Our target is the sulfurtransferase TusB, from unclassified Gammaproteobacteria: MTLHIITRSDTQSQSIHHCLSFIGENDILLFIEDGTYCILNNALSKQMHDKNIQCYYLQADLVARGLTTTNNTKVVDYRAFVTLTENHHPSQTWG

Our starting binder is an antibody Fv: VH: EVQLVESGGGLVKPGGSLKLSCTASGFDLEFFRMSWVRQTPEKRLEWVAFIRLLSSNTYYPDTVKGRFTISRDNAENTLYLQMSSLKSEDTAIYYCARQLNTYANYWGLGTTLTVSS VL: DIQMTQSPSSLSASLGGRVTITCKASQDVNEELAWYQHKPGKGPRLLIHYADVRGPGIPSRFSGSGSGRDYSFSISNLEPEDVATYYCLQDYNGMSFGAGTKLELK

Modelled complex:
């Protein structure tokens, strides 16, 4: 299981598309900083569903950008982010 | 292989308490959003709780808020539902479910709670 | 809360036939809508997610469509194994299930 971290929006960079070409089905995709703007892109959402990719958005970064979230959707808090990065998971940052 | 096994259901009087368990195998439940969903005798499905991955953040509908608590033990790979102040309306089959994105892709077989005098 | 209005509540159809079930959401759910099959004594089984994406191993005779507030689910070439109750679920804002549709064979 590899953690893939996306820091740039789909309009700022091609990094999300490059990430999706490498990502495996047991990997976790995590959007932080400007990467959280990807939540607005339904075409990316469909690609992630088609690939059965587990994807999440950092709650604090969504809130900071005024993006709509629900308590029961694909968000993680900062503690979860820290735990993901500390647990010797292979990780890669894109952006 | 992914498996979810619920246990701890039974017969309880109104006002009573019961703790349900869901043991996960084939995956680490810590890395998934996990939920409890119940099927009423009328065959309606109702969400009753979920917990975010890698956190203690929990969410409940108004119908059970304050009475039910979802939690997990990552070392035992087990999800819990602590229920108190039980009512006859809580009679149902309780399923635990593993969420992938915004849908549950694996479910257990369920455990039955009956709340009756 | 988003309410899901599922229709019809029950269906009776012949082997090899086709049925269609609908769900209408009280507000736009941005295609975050799934369809489940449920049989007594078993857990629910994912059939369709994101309105029209089949789950792993789900036969092509199961299909979904829709957007916004209006979603449809169809089973073609009905088989005896399809006798079950079917539910829609939105998970865009809170989890809300439709009331279910019981499918029986004539």
């Amino acid at each position: 299981m590899t953690l893939h971290i996306i820091t740039r929006s789909d309009t700022q960079s091609q990094s999300i598309h490059h990430c999706l070409s490498f990502i495996g089905e047991n990997d976790i995709l995590l959007f932080i900083e400007d990467g959280t703007y990807c939540i607005l892109n339904n075409a990316l959402s469909k690609q992630m569903h088609d690939k059965n990719i587990q994807c999440y958005y950092l709650q604090a970064d969504l809130v900071a950008r005024g993006l709509t979230t629900t308590n029961n959707t694909k968000v993680v808090d900062y503690r979860a982010f820290v735990t993901l990065t500390e647990n010797h998971h292979p990780s890669q940052t894109w952006g | 292989e992914v498996q979810l096994v619920e246990s701890g259901g039974g017969l309880v009087k109104p006002g009573g308490s019961l703790k349900l368990s869901c043991t996960a195998s084939g995956f680490d439940l810590e890395f998934f959003r996990m939920s409890w969903v119940r099927q009423t005798p009328e065959k309606r499905l109702e969400w009753v709780a979920f917990i975010r991955l890698l956190s203690s953040n929990t969410y409940y509908p108004d119908t059970v808020k304050g009475r039910f608590t979802i939690s997990r033990d990552n070392a035992e790979n087990t999800l819990y539902l602590q229920m108190s102040s039980l009512k006859s309306e809580d009679t149902a089959i309780y399923y635990c479910a593993r969420q992938l994105n915004t849908y549950a892709n694996y479910w257990g077989l369920g455990t039955t709670l009956t709340v009756s005098s | 809360d988003i309410q899901m209005t599922q229709s019809p509540s029950s269906l009776s159809a012949s082997l090899g036939g086709r049925v269609t079930i609908t769900c209408k959401a009280s507000q736009d759910v941005n295609e975050e809508l799934a369809w489940y099959q449920h049989k007594p004594g078993k857990g629910p089984r994912l059939l369709i997610h994101y309105a029209d994406v089949r789950g792993p191993g789900i036969p092509s005779r199961f299909s979904g469509s829709g957007s916004g507030r209006d979603y449809s689910f169809s089973i073609s070439n009905l088989e005896p194994e399809d006798v079950a109750t079917y539910y829609c679920l939105q998970d865009y804002n809170g989890m809300s299930f439709g009331a279910g549709t019981k499918l029986e064979l004539k």

H: and L: mark the binder's heavy and light chains, unprefixed residues belong to TusB, and numbering is sequential along each chain. Every structure and binding outcome here is a computed prediction, with nothing measured.

Let's walk across the site. CDR-L2 meets a helix carrying Lys46, His49 and Asp50, while CDR-L3 follows the loop from Thr70 to Asn72. The heavy chain covers Asn52 through Tyr56 and reaches a hydrophobic patch at Ala80 and Leu84. Each variant is made from the best design so far, the incumbent, and compared with it.

We begin with H:Leu100Arg, in CDR-H3, which is predicted to bind worse. Leucine rests against Asn52 and Gln54. Arginine adds hydrogen bonds to Asn52 and the Glu25 backbone but leaves Gln54, and those bonds may not repay the lost packing and the cost of desolvating a charge.

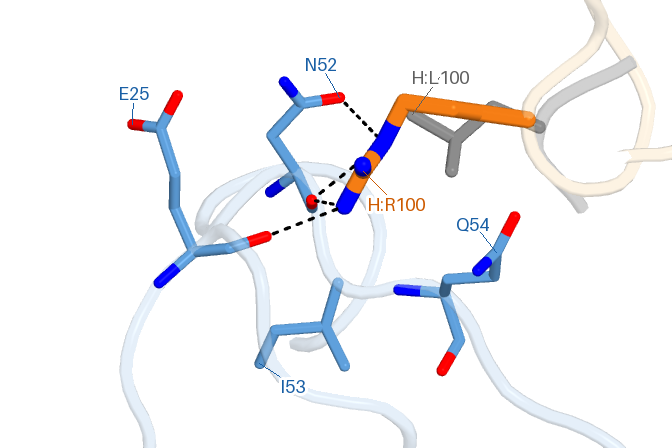
H:Leu100Arg near Glu25, Asn52 and Gln54, with the old side chain gray, the new one orange and target residues blue. These views use one predicted model apiece and draw its polar contacts as dashes; the text follows the consensus of the predictions, so the two can differ.

H:Arg33Asp, in CDR-H1, is predicted to bind better and becomes the incumbent. Arginine only grazes Asn72 and Thr73, whereas aspartate packs against Tyr56, hydrogen-bonds to it and forms a salt bridge with Lys74. A short acid plausibly suits the lysine's neighborhood better than another positive charge. Nearby, H:Arg52 gains a hydrogen bond to the Thr73 backbone, and H:Leu53 loses Val76.

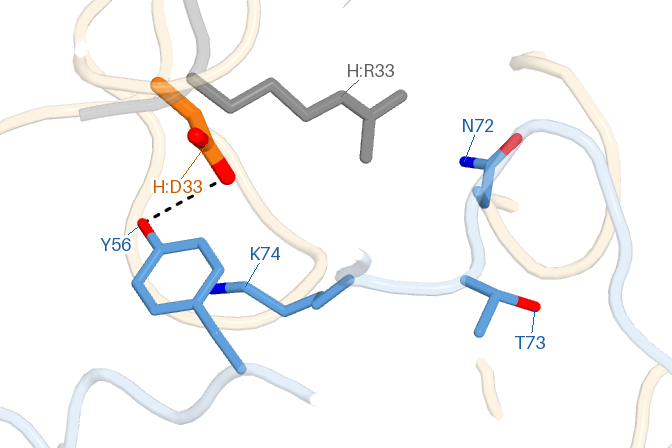
H:Arg33Asp with Tyr56, Asn72, Thr73 and Lys74.

With H:Arg52Asn + L:Asn93Asp, in CDR-H2 and CDR-L3, predicted binding gets worse. The arginine lies against Tyr56 and Lys74 and hydrogen-bonds to the backbones of Thr73 and Val75; the shorter asparagine makes no lasting contact. L:Asp93 keeps Thr70 but drops a bond to the Asn71 backbone. New backbone bonds from H:Asn57 and H:Tyr59 apparently cannot compensate.

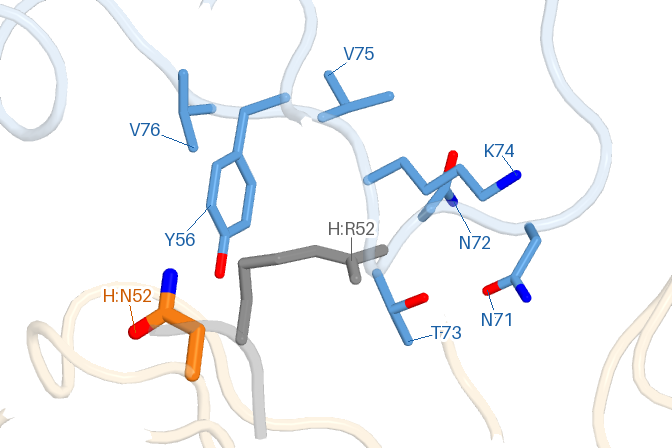
H:Arg52Asn with Tyr56 and Asn71 through Val76.

Now take H:Phe31Leu + H:Arg52Asn, also predicted to bind worse. In CDR-H1, H:31 trades its backbone hydrogen bond to Gln54 and its contact with His88 for packing against Met1. H:Asn52 again disengages. Losing the arginine is the common suspect, though neither variant isolates it.

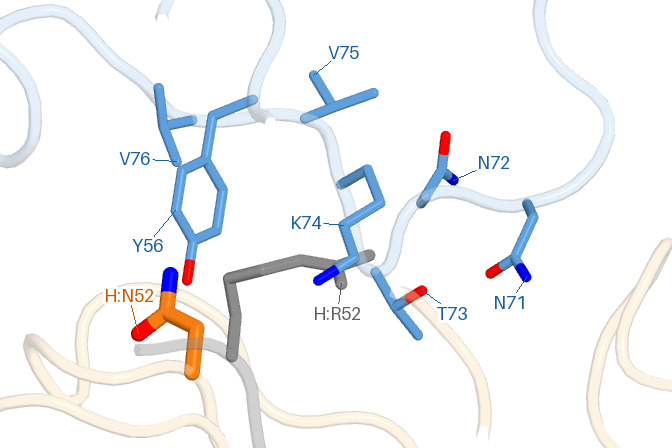
H:Arg52Asn beside Tyr56, Thr73, Lys74 and Val75.

L:Asp91Glu, in CDR-L3, is predicted to bind about the same, so the incumbent stays. Either residue bonds to Asn72 through its own backbone, which may explain why the extra methylene matters little.

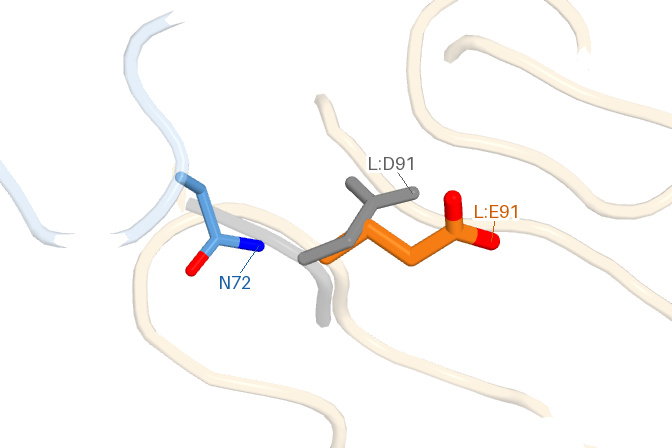
L:Asp91Glu beside Asn72.

H:Leu53Met + L:Val53Ile changes the second CDR of each chain and is predicted to bind better; we carry both edits forward. Methionine keeps Tyr56 and also reaches Leu84. Isoleucine keeps Asp50 and adds Lys46 and His49. Both seem to fill space with a little more nonpolar reach, but we cannot divide the credit.

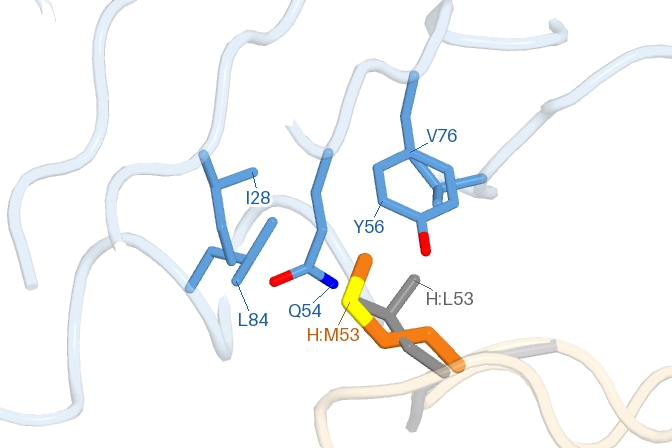
H:Leu53Met among Ile28, Gln54, Tyr56, Val76 and Leu84.

For H:Tyr103Leu + L:Tyr92Phe, in CDR-H3 and CDR-L3, predicted binding hardly changes, and neither edit is kept. H:103 gives up its hydrogen bond to Asn52 and only brushes His49, while H:Asn101 gains packing there, perhaps offsetting the loss. L:92 is marginal in both models.

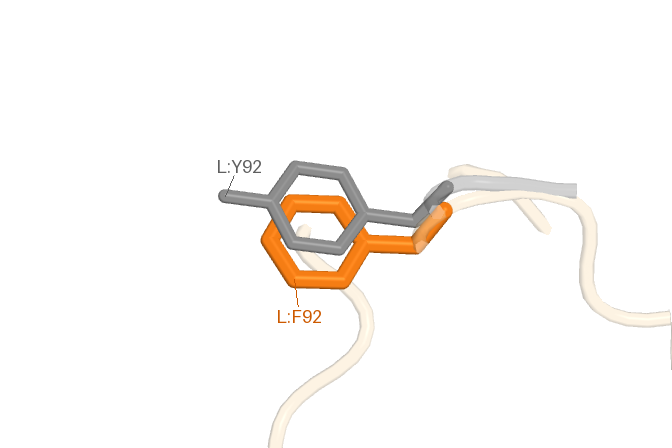
L:Tyr92Phe, with no target residue near enough to draw.

H:Phe31Tyr + H:Tyr103Pro is predicted to bind much like the incumbent, which we retain. H:Tyr31 holds Gln54 and Leu84 and turns packing against Asn87 into a hydrogen bond. Proline loses Asn52, but H:Thr102 picks up that partner and the H:Leu100 backbone bonds to Lys74. The gains and losses may simply cancel.

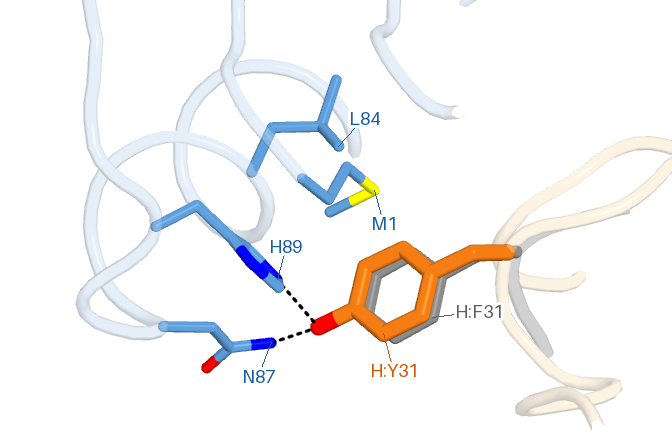
H:Phe31Tyr with Met1, Leu84, Asn87 and His89.

On its own, L:Asn93Asp leaves predicted binding about level and is set aside. Here both side chains merely skim the loop around Thr70 and Asn72. That points further toward H:Arg52Asn as the trouble in the earlier pair, although the incumbent has since changed.

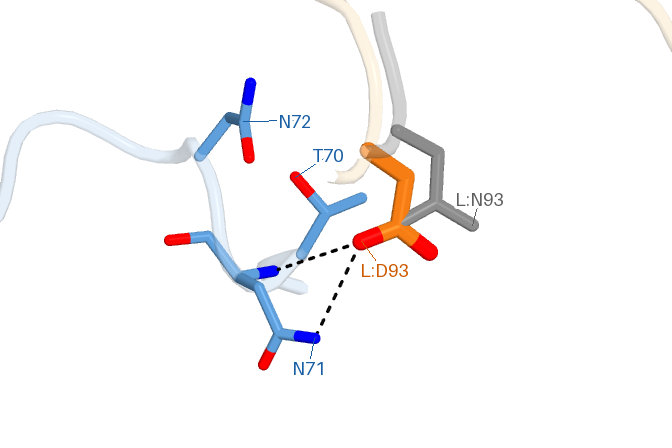
L:Asn93Asp beside Thr70, Asn71 and Asn72.

H:Leu100Arg returns on the current incumbent and is predicted to bind worse. Packing against Asn52 and Gln54 gives way to bonds with the Glu25 and Asn52 backbones. H:Phe31 also shifts from Leu84 to His88, and H:Arg52 loses its Val75 bond, suggesting that the long, charged side chain unsettles its surroundings.

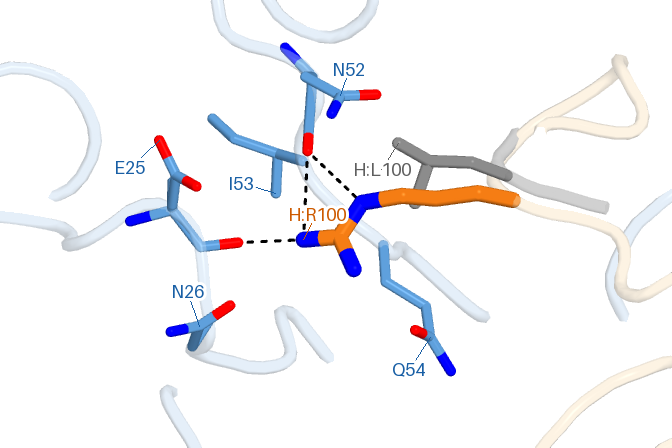
H:Leu100Arg with Glu25, Asn26 and Asn52 through Gln54.

H:Leu54Asp + H:Leu100Asn makes two leucines polar, and the prediction is worse binding. In CDR-H2, H:Leu54 covers Ala80, Thr83 and Leu84, while aspartate retains only Thr83. H:Asn100 keeps Asn52 but loses Gln54, and H:Phe31 lets go of Gln54, Leu84 and Asn87. Despite some new contacts elsewhere, lost nonpolar packing is a likely cause, at either position or both.

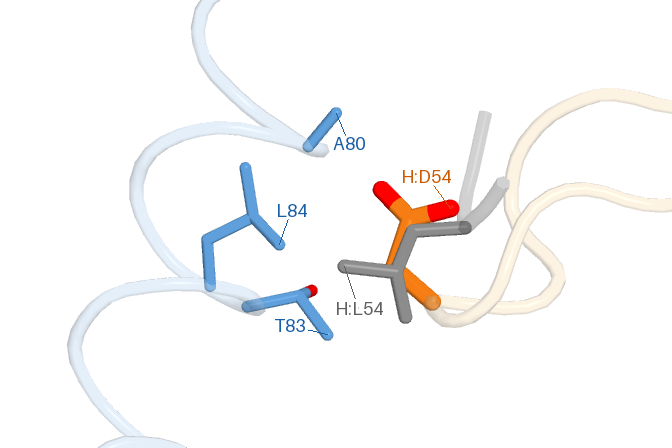
H:Leu54Asp facing Ala80, Thr83 and Leu84.

The variant H:Tyr59Trp + L:Tyr50Arg, in CDR-H2 and CDR-L2, is predicted to bind worse. H:59 still meets Asn71, and L:50 still meets Lys46 and His49, so the direct contacts don't explain it. Arginine beside Lys46 may be repelled, and H:Arg52 loses its Val75 bond, but the cause is uncertain.

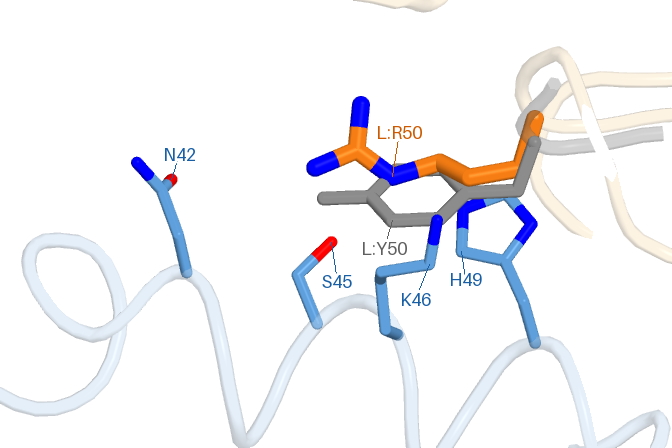
L:Tyr50Arg with Asn42, Ser45, Lys46 and His49.

With H:Phe31Leu + L:Met95Tyr, the Fv is predicted to bind better, and both edits join the incumbent. Leucine preserves the backbone bond to Gln54 but gives up Leu84 and Asn87. In CDR-L3, tyrosine settles against Asn72, where methionine has no stable contact. L:Tyr92 now packs against Thr70, and L:Asn93 hydrogen-bonds to Asn71. A better-seated CDR-L3 is an appealing explanation, but neither edit is tested alone.

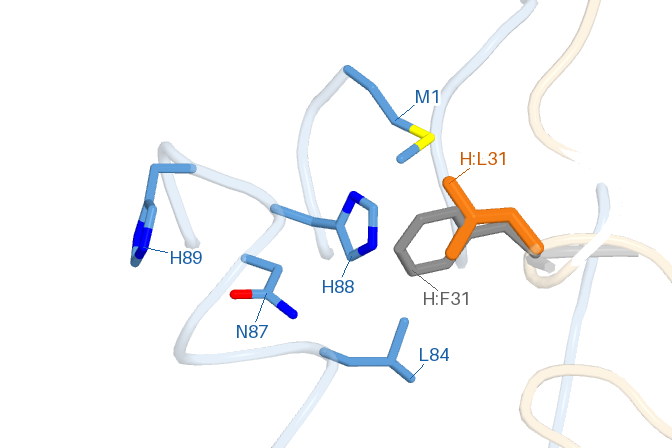
H:Phe31Leu with Met1, Leu84 and Asn87 through His89.

In this setting, L:Asn93Asp is predicted to bind about equally well and is not adopted. Aspartate reproduces asparagine's packing against Thr70 and its bonds to the backbone and side chain of Asn71. The added charge seems to matter little.

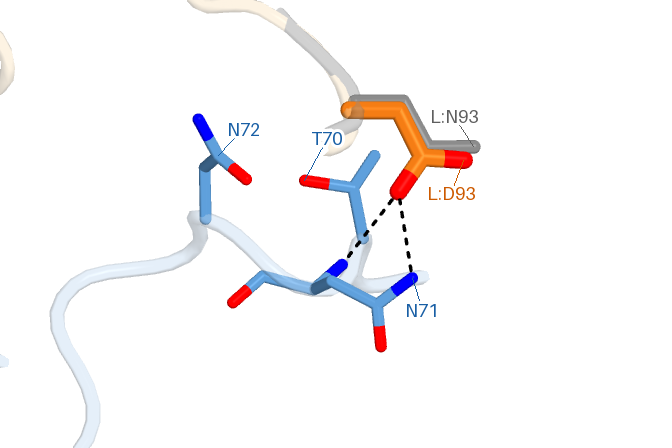
L:Asn93Asp alongside Thr70, Asn71 and Asn72.

H:Asn57Gln, in CDR-H2, makes little difference to predicted binding, so the incumbent stands. Asparagine just grazes Val75, and glutamine grazes Thr73 as well. Apparently the extra length buys no firm contact.

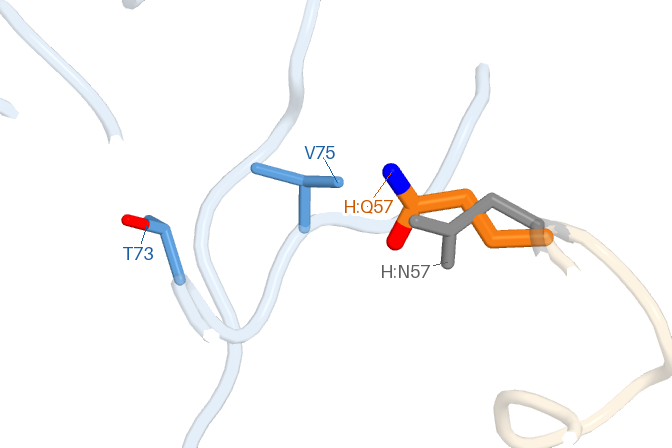
H:Asn57Gln near Thr73 and Val75.

Our best design therefore carries H:Phe31Leu + H:Arg33Asp + H:Leu53Met + L:Val53Ile + L:Met95Tyr. It is predicted to bind far better than the start, with a confidently modelled interface.

Here is its sequence: VH: EVQLVESGGGLVKPGGSLKLSCTASGFDLELFDMSWVRQTPEKRLEWVAFIRMLSSNTYYPDTVKGRFTISRDNAENTLYLQMSSLKSEDTAIYYCARQLNTYANYWGLGTTLTVSS VL: DIQMTQSPSSLSASLGGRVTITCKASQDVNEELAWYQHKPGKGPRLLIHYADIRGPGIPSRFSGSGSGRDYSFSISNLEPEDVATYYCLQDYNGYSFGAGTKLELK

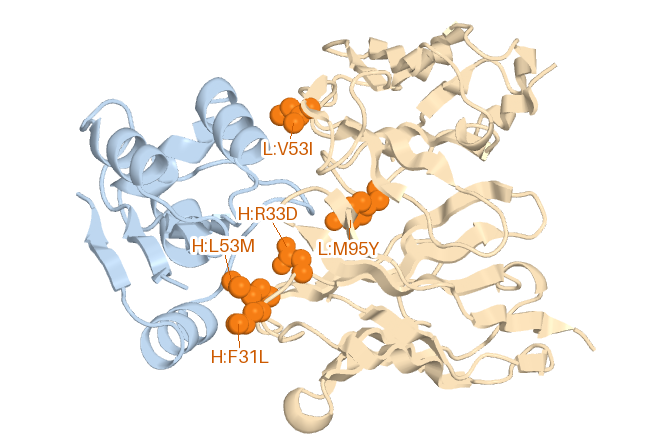
The final complex, with TusB pale blue, the binder pale orange and side chains that differ from the start as orange spheres.

So what does TusB want from a binder? Around Tyr56 and Lys74, the predictions favor aspartate over arginine at H:33, the one improvement traced to a single edit. Its Tyr56 contacts persist in the final model, although the salt bridge does not. They also favor keeping H:Arg52, long enough to reach the backbones of Thr73 and Val75.

Around that center, the favored designs offer nonpolar packing: H:Met53 and H:Leu54 toward Leu84, H:Leu100 across Asn52 and Gln54, and L:Tyr50 and L:Ile53 along the helix where L:Asp52 pairs with Lys46. On the loop from Thr70 to Asn72, they combine backbone hydrogen bonds with an aromatic L:Tyr95. Most of these preferences rest on paired edits, so hold them loosely.

Conservative edits at H:57, L:91 and L:93 appear tolerated. The predictions argue against arginine at H:100 and, less cleanly, against shortening H:Arg52, making H:54 and H:100 polar together, or combining tryptophan at H:59 with arginine at L:50.